Minibinder edits against an actinomycete response regulator

The binder covers one face of a helix, with the loops at either end and a neighboring strand, on a two-component system response regulator from Actinomycetes. The surface mixes charged side chains with small nonpolar patches.

Target: MEAVSRRAAARATPPPTVVEIGDVRIDIQARQVHAGDELIPLTSKEFDVLAVLAVRHGAAVSRQQLMDEVWGDAYLAISRSLDVHVAQLRAKLRRPGLLTTIRNFGYRLGG

Starting design, a helical minibinder: SNLSLKEVYEIFYYLVGPEAYEEYNEEEQEEYMNDIKKIAKKNYGITDEQFDYLYSLFKKYDVSYEKVLEEVKNQ

A model of the two together, with the target as the first chain:
Amino acid sequence: MEAVSRRAAARATPPPTVVEIGDVRIDIQARQVHAGDELIPLTSKEFDVLAVLAVRHGAAVSRQQLMDEVWGDAYLAISRSLDVHVAQLRAKLRRPGLLTTIRNFGYRLGG
Amino acid sequence: SNLSLKEVYEIFYYLVGPEAYEEYNEEEQEEYMNDIKKIAKKNYGITDEQFDYLYSLFKKYDVSYEKVLEEVKNQ
């Protein structure tokens, strides 16, 4: 009910800063994530990875784009740090199917 | 731990994902798996022995999750 009402309002207002996928709620402005009723503590980098995916939920995001947006400076095309952060997010969120590996490309949130 | 071998396999596959590490050299893969092992132990109570066993199968079958799953089922 509320999600449908918010979508109608979003067409008349700026894009929302809250992304909801199943029972996971990502508040980009507050830098908070809930899984069900539980507030999930994330490091700054873990949240940054999640946020980049959240604003593009349902779309695949390349490793290079994630590295550029979260770590900034030029990095190698593949970074172990990104893949470890995704594994940590998976372990903390415990929602199978929420974070999908897209083979030889990157990751997708939702979908 | 009270986790069955099948449950340990499912957690391993969930954390590692199907090909995120294909571009790693051997040293990078070892470092990645050491970090994944820390996450698995902290968040799921998987033991060193359980993780190391699954990682050994992963290496043995050249990252074929189907072959690893088959061997796990036969345990």

All structures and binding changes here are computed predictions, not observations. Residues cited with numbers above 60 are the target's; the rest, and all edits, are the binder's. Each mutant is made from and compared with the reference, the best design so far, in which D83 and its neighbors initially meet the binder as follows. Y24 and Y32 lie by R80 and D83, I39 by A87 and Q88, and Y14, L15 and Y44 around R90 to P96.

N43E, in helix 3, is predicted to be beneficial. Glutamate keeps the asparagine's packing on A91 and backbone hydrogen bond to R94, and adds a hydrogen bond to Q88. Its longer reach probably explains the gain, even though Y14 loses its bond to the R90 backbone. This mutant becomes the reference.

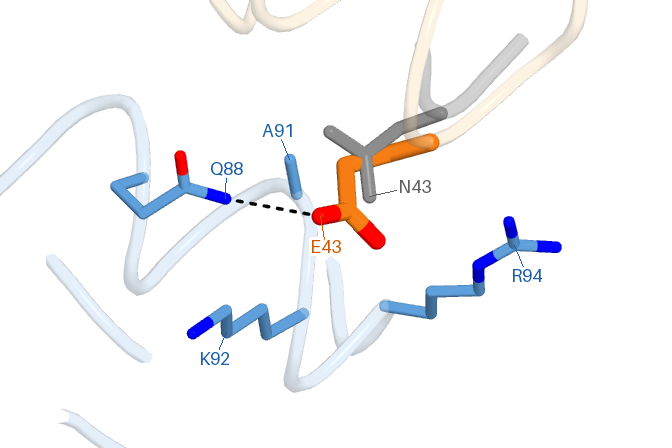
N43E beside target Q88, A91, K92 and R94, with the old side chain gray, the new one orange and the target's residues blue. Each close-up shows one of several predicted models, with close polar atoms joined by dashes; the text counts only contacts that most of the models share.

Y14A with E19H scores far below the reference. In helix 1, Y14 packs on R90 and P96 and hydrogen-bonds to the R95 backbone, whereas alanine only grazes the target. In helix 2, H19 keeps T101 but loses R103. Removing the ring is the likelier cost, though the edits are not separated.

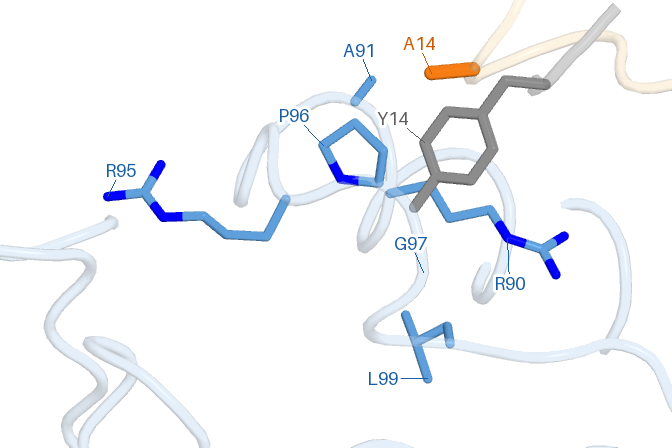
Y14A with target R90, A91, R95 and P96.

Shortening both helix 2 glutamates, E19D and E22D, is predicted to diminish binding. D19 takes over the salt bridge to R103 from position 22 but leaves T101, and D22 has no steady partner. The charge is preserved, so reach may matter.

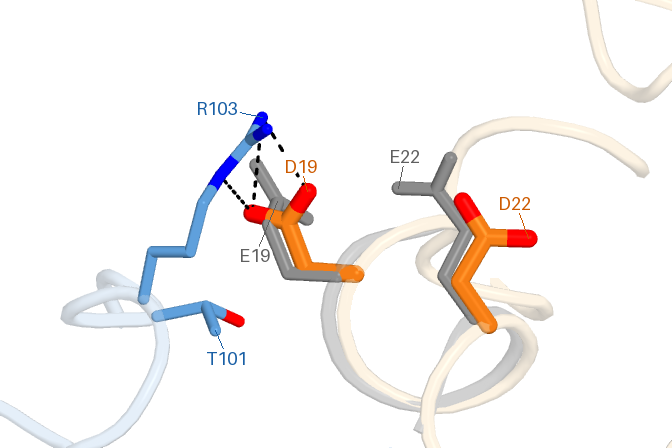
E19D and E22D with target T101 and R103.

E22W alone is predicted to be deleterious. The salt bridge to R103 disappears and the indole finds no lasting contact. A bulky hydrophobe seems to have nothing to rest on here.

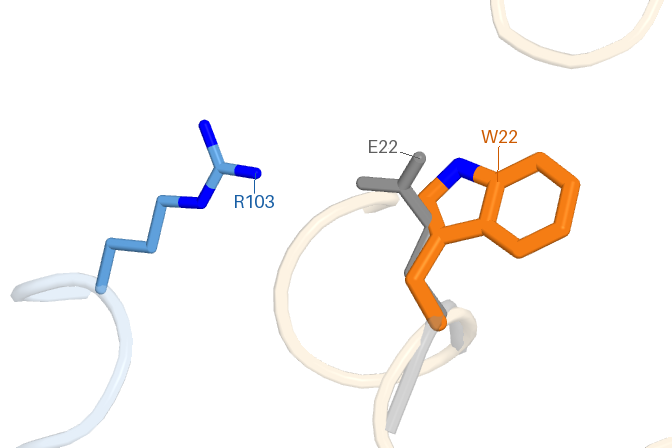
E22W with target R103.

Together, A20E, E28D and E43L are predicted to diminish binding sharply. E20, in helix 2, gains a salt bridge to R90 and hydrogen bonds to T101 and Y107, but puts its negative charge beside D83. In helix 3, D28 pairs with R80, while L43 trades the bonds to Q88 and R94 for packing on K92. Y14 also loses its backbone bond. Repulsion and lost hydrogen bonds may outweigh the new pairings.

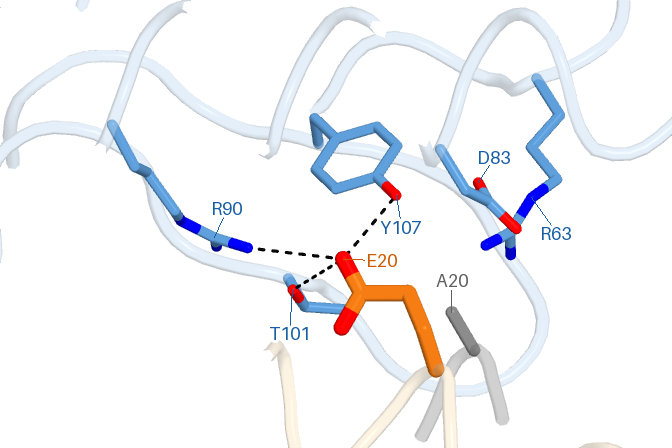
A20E among target R63, D83, R90, T101 and Y107.

The mutant E19Q, E22D, Y32A scores far below the reference. No reliable binding arrangement emerges, so its contacts cannot be read. The edits alter both glutamates facing R103 and remove the helix 3 ring that covers R80, D83 and V84; any could contribute.

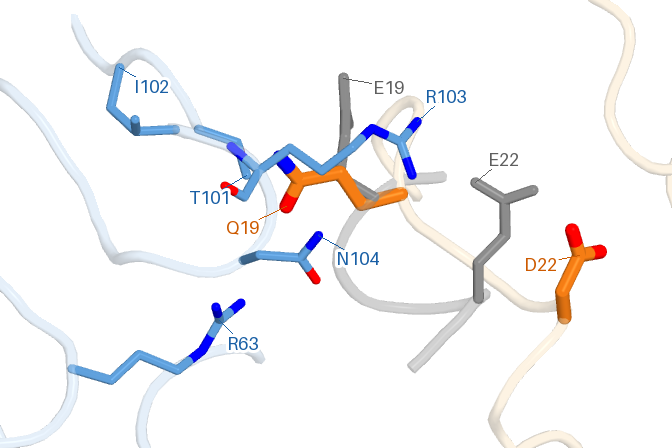
E19Q and E22D, laid onto the earlier design's pose, near target T101, R103 and N104.

E22A, I36V and E43M are jointly predicted to be strongly deleterious. A22 gives up R103, and V36 in helix 3 only brushes A87, as isoleucine did. M43 keeps A91 and the R94 backbone bond and adds packing on K92, but loses the bond to Q88. As with leucine, a nonpolar side chain seems a poor substitute, though neither is tested alone.

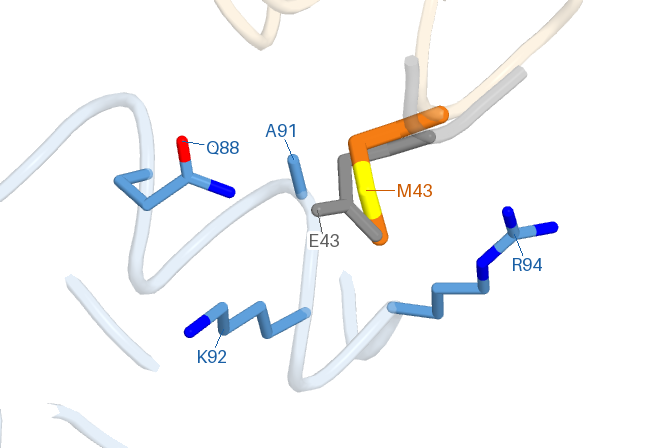
E43M with target Q88, A91, K92 and R94.

Combining E31D, Y32R and Y44L in helix 3 gives a large predicted loss, and the binder's placement becomes uncertain. In the reference, E31 pairs with R80 and Y44 rests on A91 and R94. Arginine at 32 would bring a positive charge near R80, a plausible but unconfirmed penalty.

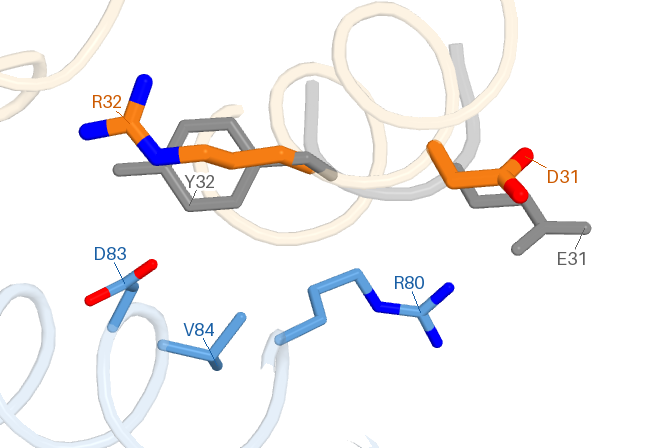
Y32R and E31D near target R80, D83 and V84.

L15Y, E22V and Y24R together score far below the reference. The binder shifts on the target. L15, in helix 1, packs on R90 and A91; the larger tyrosine moves toward A87 and hydrogen-bonds to Q88. R24, in the loop before helix 3, forms a salt bridge with D83 but leaves R80, and V22 makes only glancing contact. The new bonds apparently do not repay Y14's lost bond to R95 and the lost hold on T101 and R103.

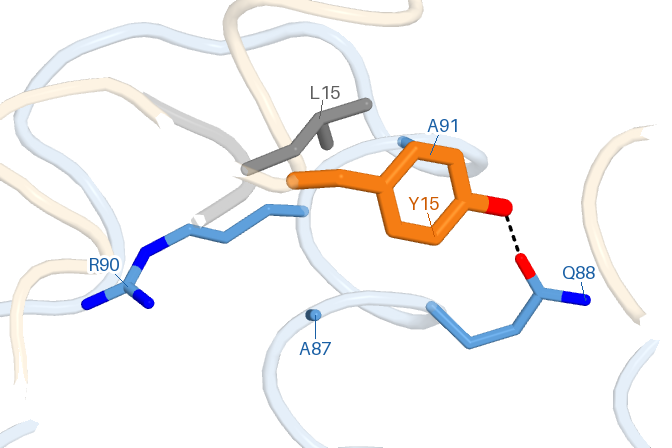
L15Y with target A87, Q88, R90 and A91.

Y24W with Y32S is predicted to diminish binding greatly. Tryptophan retains the packing on R80 and hydrogen bond to D83, but serine hardly reaches the patch that Y32 covers. Y14 and I39 lose contacts too. The missing ring at 32 is the more obvious suspect.

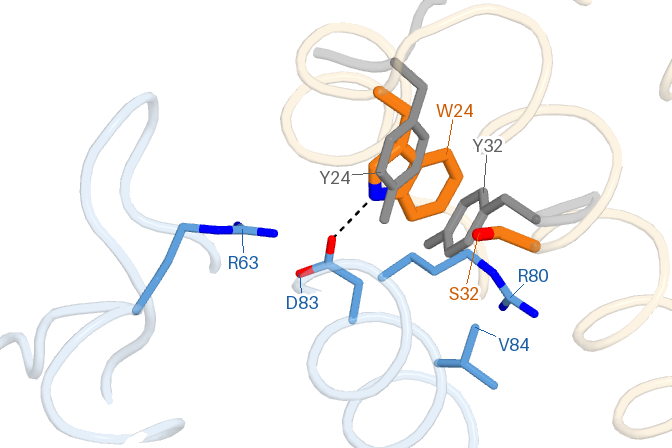
Y24W and Y32S with target R80, D83 and V84.

Y14I with D35Y is predicted to be highly deleterious. The complex is too uncertain to interpret in detail. Isoleucine lacks a hydroxyl to offer the R95 backbone, and tyrosine at 35, in helix 3, puts a large ring where a small acid meets V84.

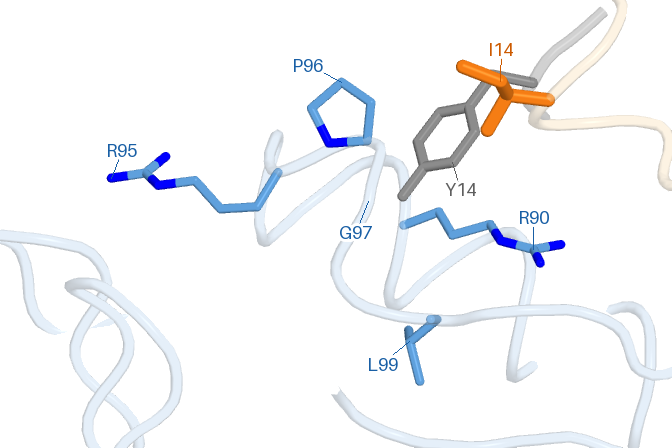
Y14I with target R90, R95 and P96.

Y24F, D35E and S56T together are predicted to boost binding. F24 gives up the hydrogen bond to D83 and packs on both R80 and D83. The longer E35 reaches I78 while keeping V84. Position 56, in helix 4, stays clear of the target. Nearby, E28 takes over the R80 salt bridge from E31, which now meets I78 and S79, and Y14 regains its bond to the R90 backbone. All three edits enter the reference.

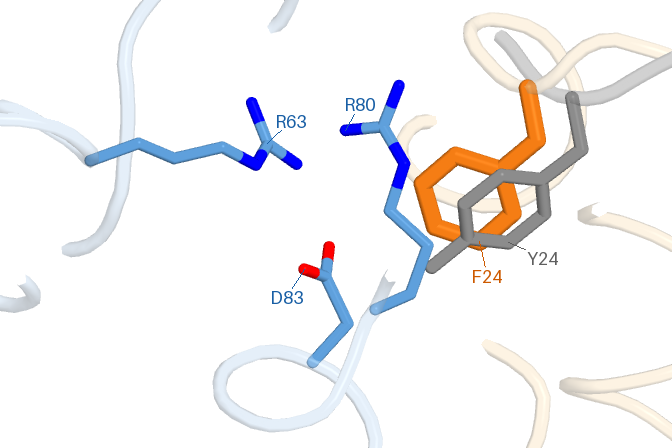
Y24F with target R63, R80 and D83.

E19L with E31I scores far below this reference, with no dependable pose. E19 rests on T101, and E31 hydrogen-bonds to S79, including its backbone. An isoleucine side chain cannot make such bonds, which may account for part of the loss.

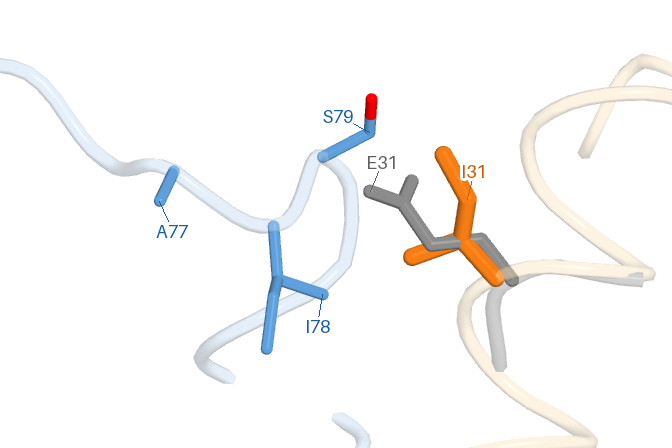
E31I, laid onto the earlier design's pose, near target A77, I78 and S79.

For E31Y with I39L, the prediction is much weaker binding. Y31 packs on R80 in place of the contacts with I78 and S79. L39, in helix 3, keeps A87 and Q88 and adds A91, but E43 loses its bond to Q88 and E35 leaves I78. Extra packing seems not to replace the polar contacts.

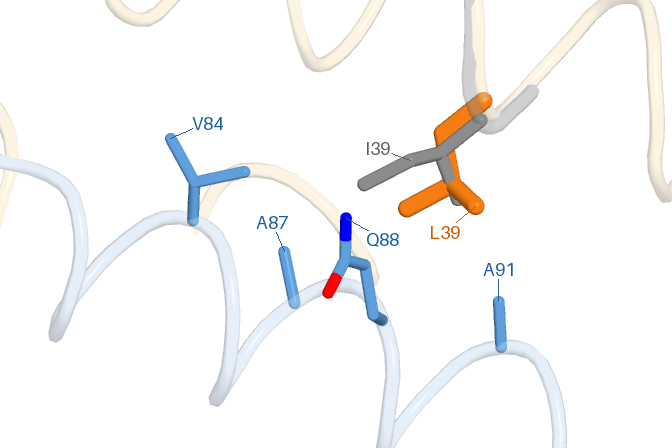
I39L with target V84, A87, Q88 and A91.

F24Y, a single reversion, is predicted to be strongly deleterious. The hydroxyl restores the hydrogen bond to D83, but packing on D83 is lost, as are E31's contacts with I78 and the S79 backbone and Y14's bond to R90. This isolates a preference for phenylalanine in this background, perhaps because the plain ring lets the rest of the interface seat better.

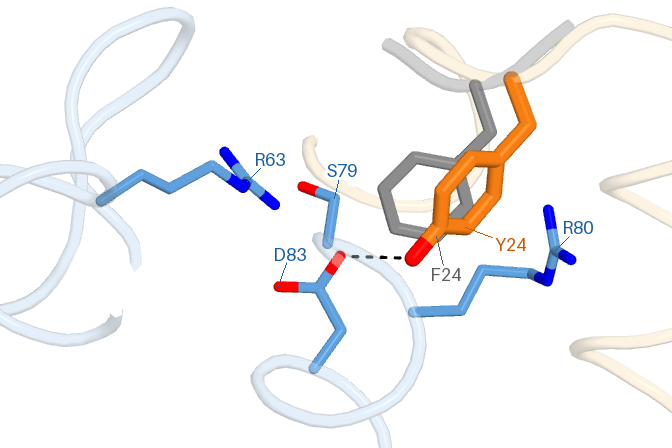
F24Y with target R63, S79, R80 and D83.

Y9A with E22Q scores above the reference. Position 9, in helix 1, has no steady target contact before or after. Q22 loses the R103 salt bridge, and Y14 gains packing on R94. The contacts do not readily explain the gain, but the bridge appears dispensable here, so its loss need not explain the earlier results at 22. Both edits are carried forward.

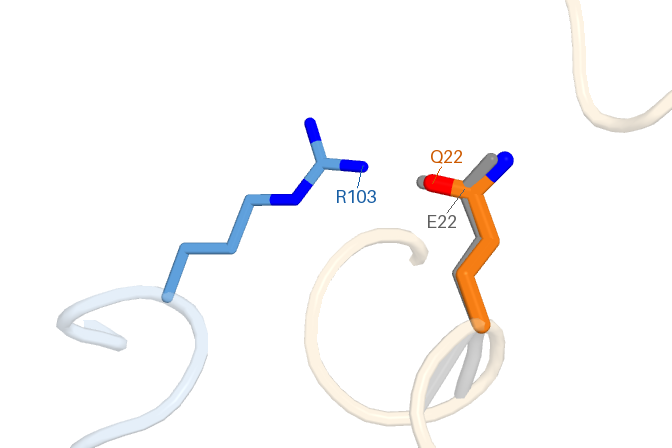
E22Q with target R103.

E23Q with E35D is predicted to diminish binding. In the reference, E23 of helix 2 forms a salt bridge with R63 and hydrogen-bonds to the N104 backbone; neutral glutamine barely meets either. D35 pairs with R80 but no longer reaches I78, while E31 leaves S79 and replaces E28 on R80. Charge at 23 and length at 35 may both count.

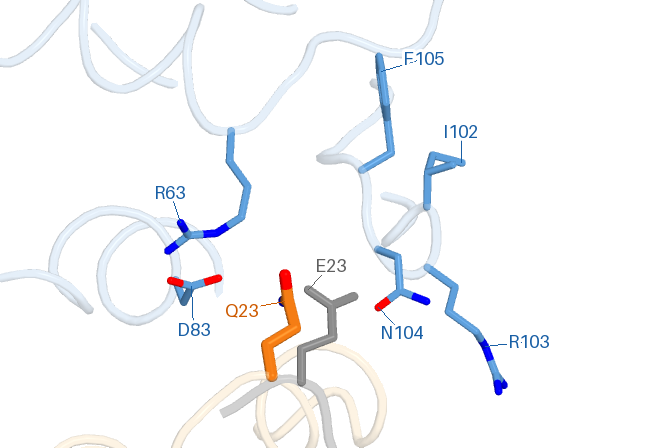
E23Q with target R63, D83, R103 and N104.

The combination E23T, F24Y, Y44W scores far below the reference. The binder moves: T23 loses R63 and N104, Y24 only skims R80, and W44 leaves A91 and R94 for V84 and Q88. Y14 and E31 lose hydrogen bonds as well. Tyrosine at 24 is already disfavored, so the cost of the other edits is unclear.

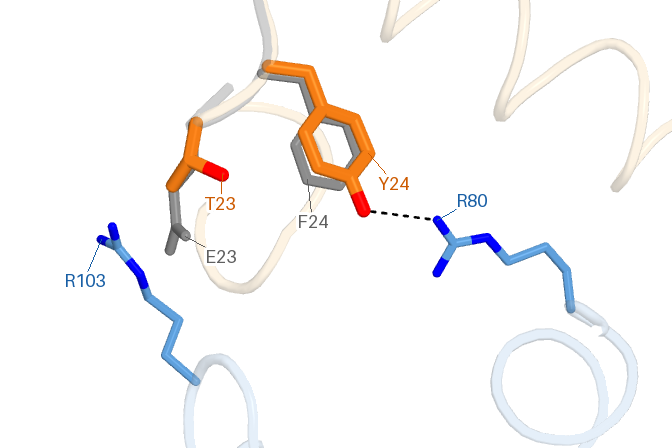
E23T and F24Y near target R80 and R103, with the old binder laid onto the new pose.

E19A, E35L and Y44A are predicted to diminish binding severely, and no convincing complex forms. E19 is by now only marginally in contact, so removing the Y44 ring from A91 and R94, or changing E35 beside I78 and V84, seems more likely to matter.

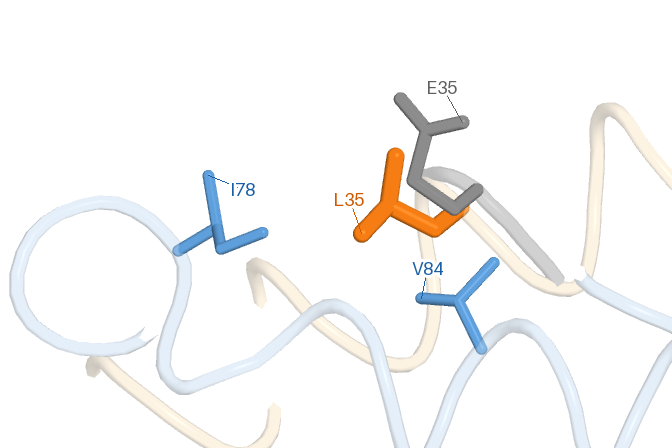
E35L with target I78 and V84.

The best design overall is the Y9A, E22Q mutant, which also carries Y24F, D35E, N43E and S56T. It scores far above the start, and its interface is predicted with confidence.

Final design: SNLSLKEVAEIFYYLVGPEAYQEFNEEEQEEYMNEIKKIAKKEYGITDEQFDYLYTLFKKYDVSYEKVLEEVKNQ

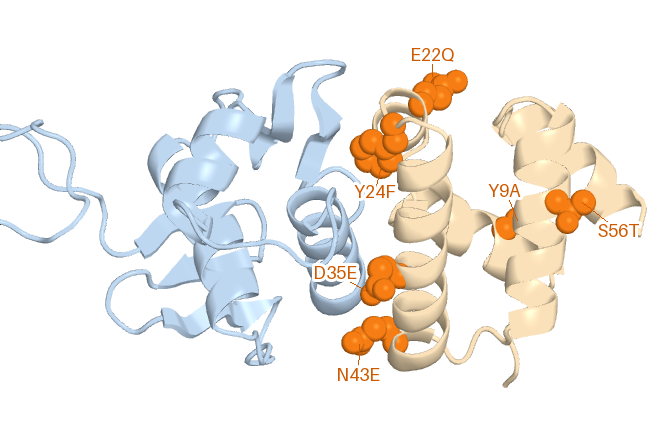
The whole final complex, with the target pale blue, the binder pale orange and side chains that differ from the start as orange spheres.

The predictions favor a binder that lays rings and aliphatic side chains along the target helix and reaches its polar edges with glutamates. The clearest preferences, each isolated by a single edit, are phenylalanine over tyrosine at 24, against R80 and D83, and glutamate over asparagine at 43, bonding to Q88.

The other preferences rest on combined edits. Tyrosine suits 14, where it packs by R90 to P96 and bonds to the target backbone, 32 over D83 and V84, and 44 over A91 and R94. L15 and I39 cover R90, A91, A87 and Q88. Glutamate serves at 23 for R63 and N104, at 28 for R80, at 31 for S79, and at 35 for I78 and V84.

The predictions disfavor stripping those rings, putting nonpolar side chains at 31 or 43, tryptophan at 22, and probably an acid at 20 beside D83. A salt bridge to R103 appears optional, and an added hydrogen bond or salt bridge is not expected to help if it displaces the surrounding contacts.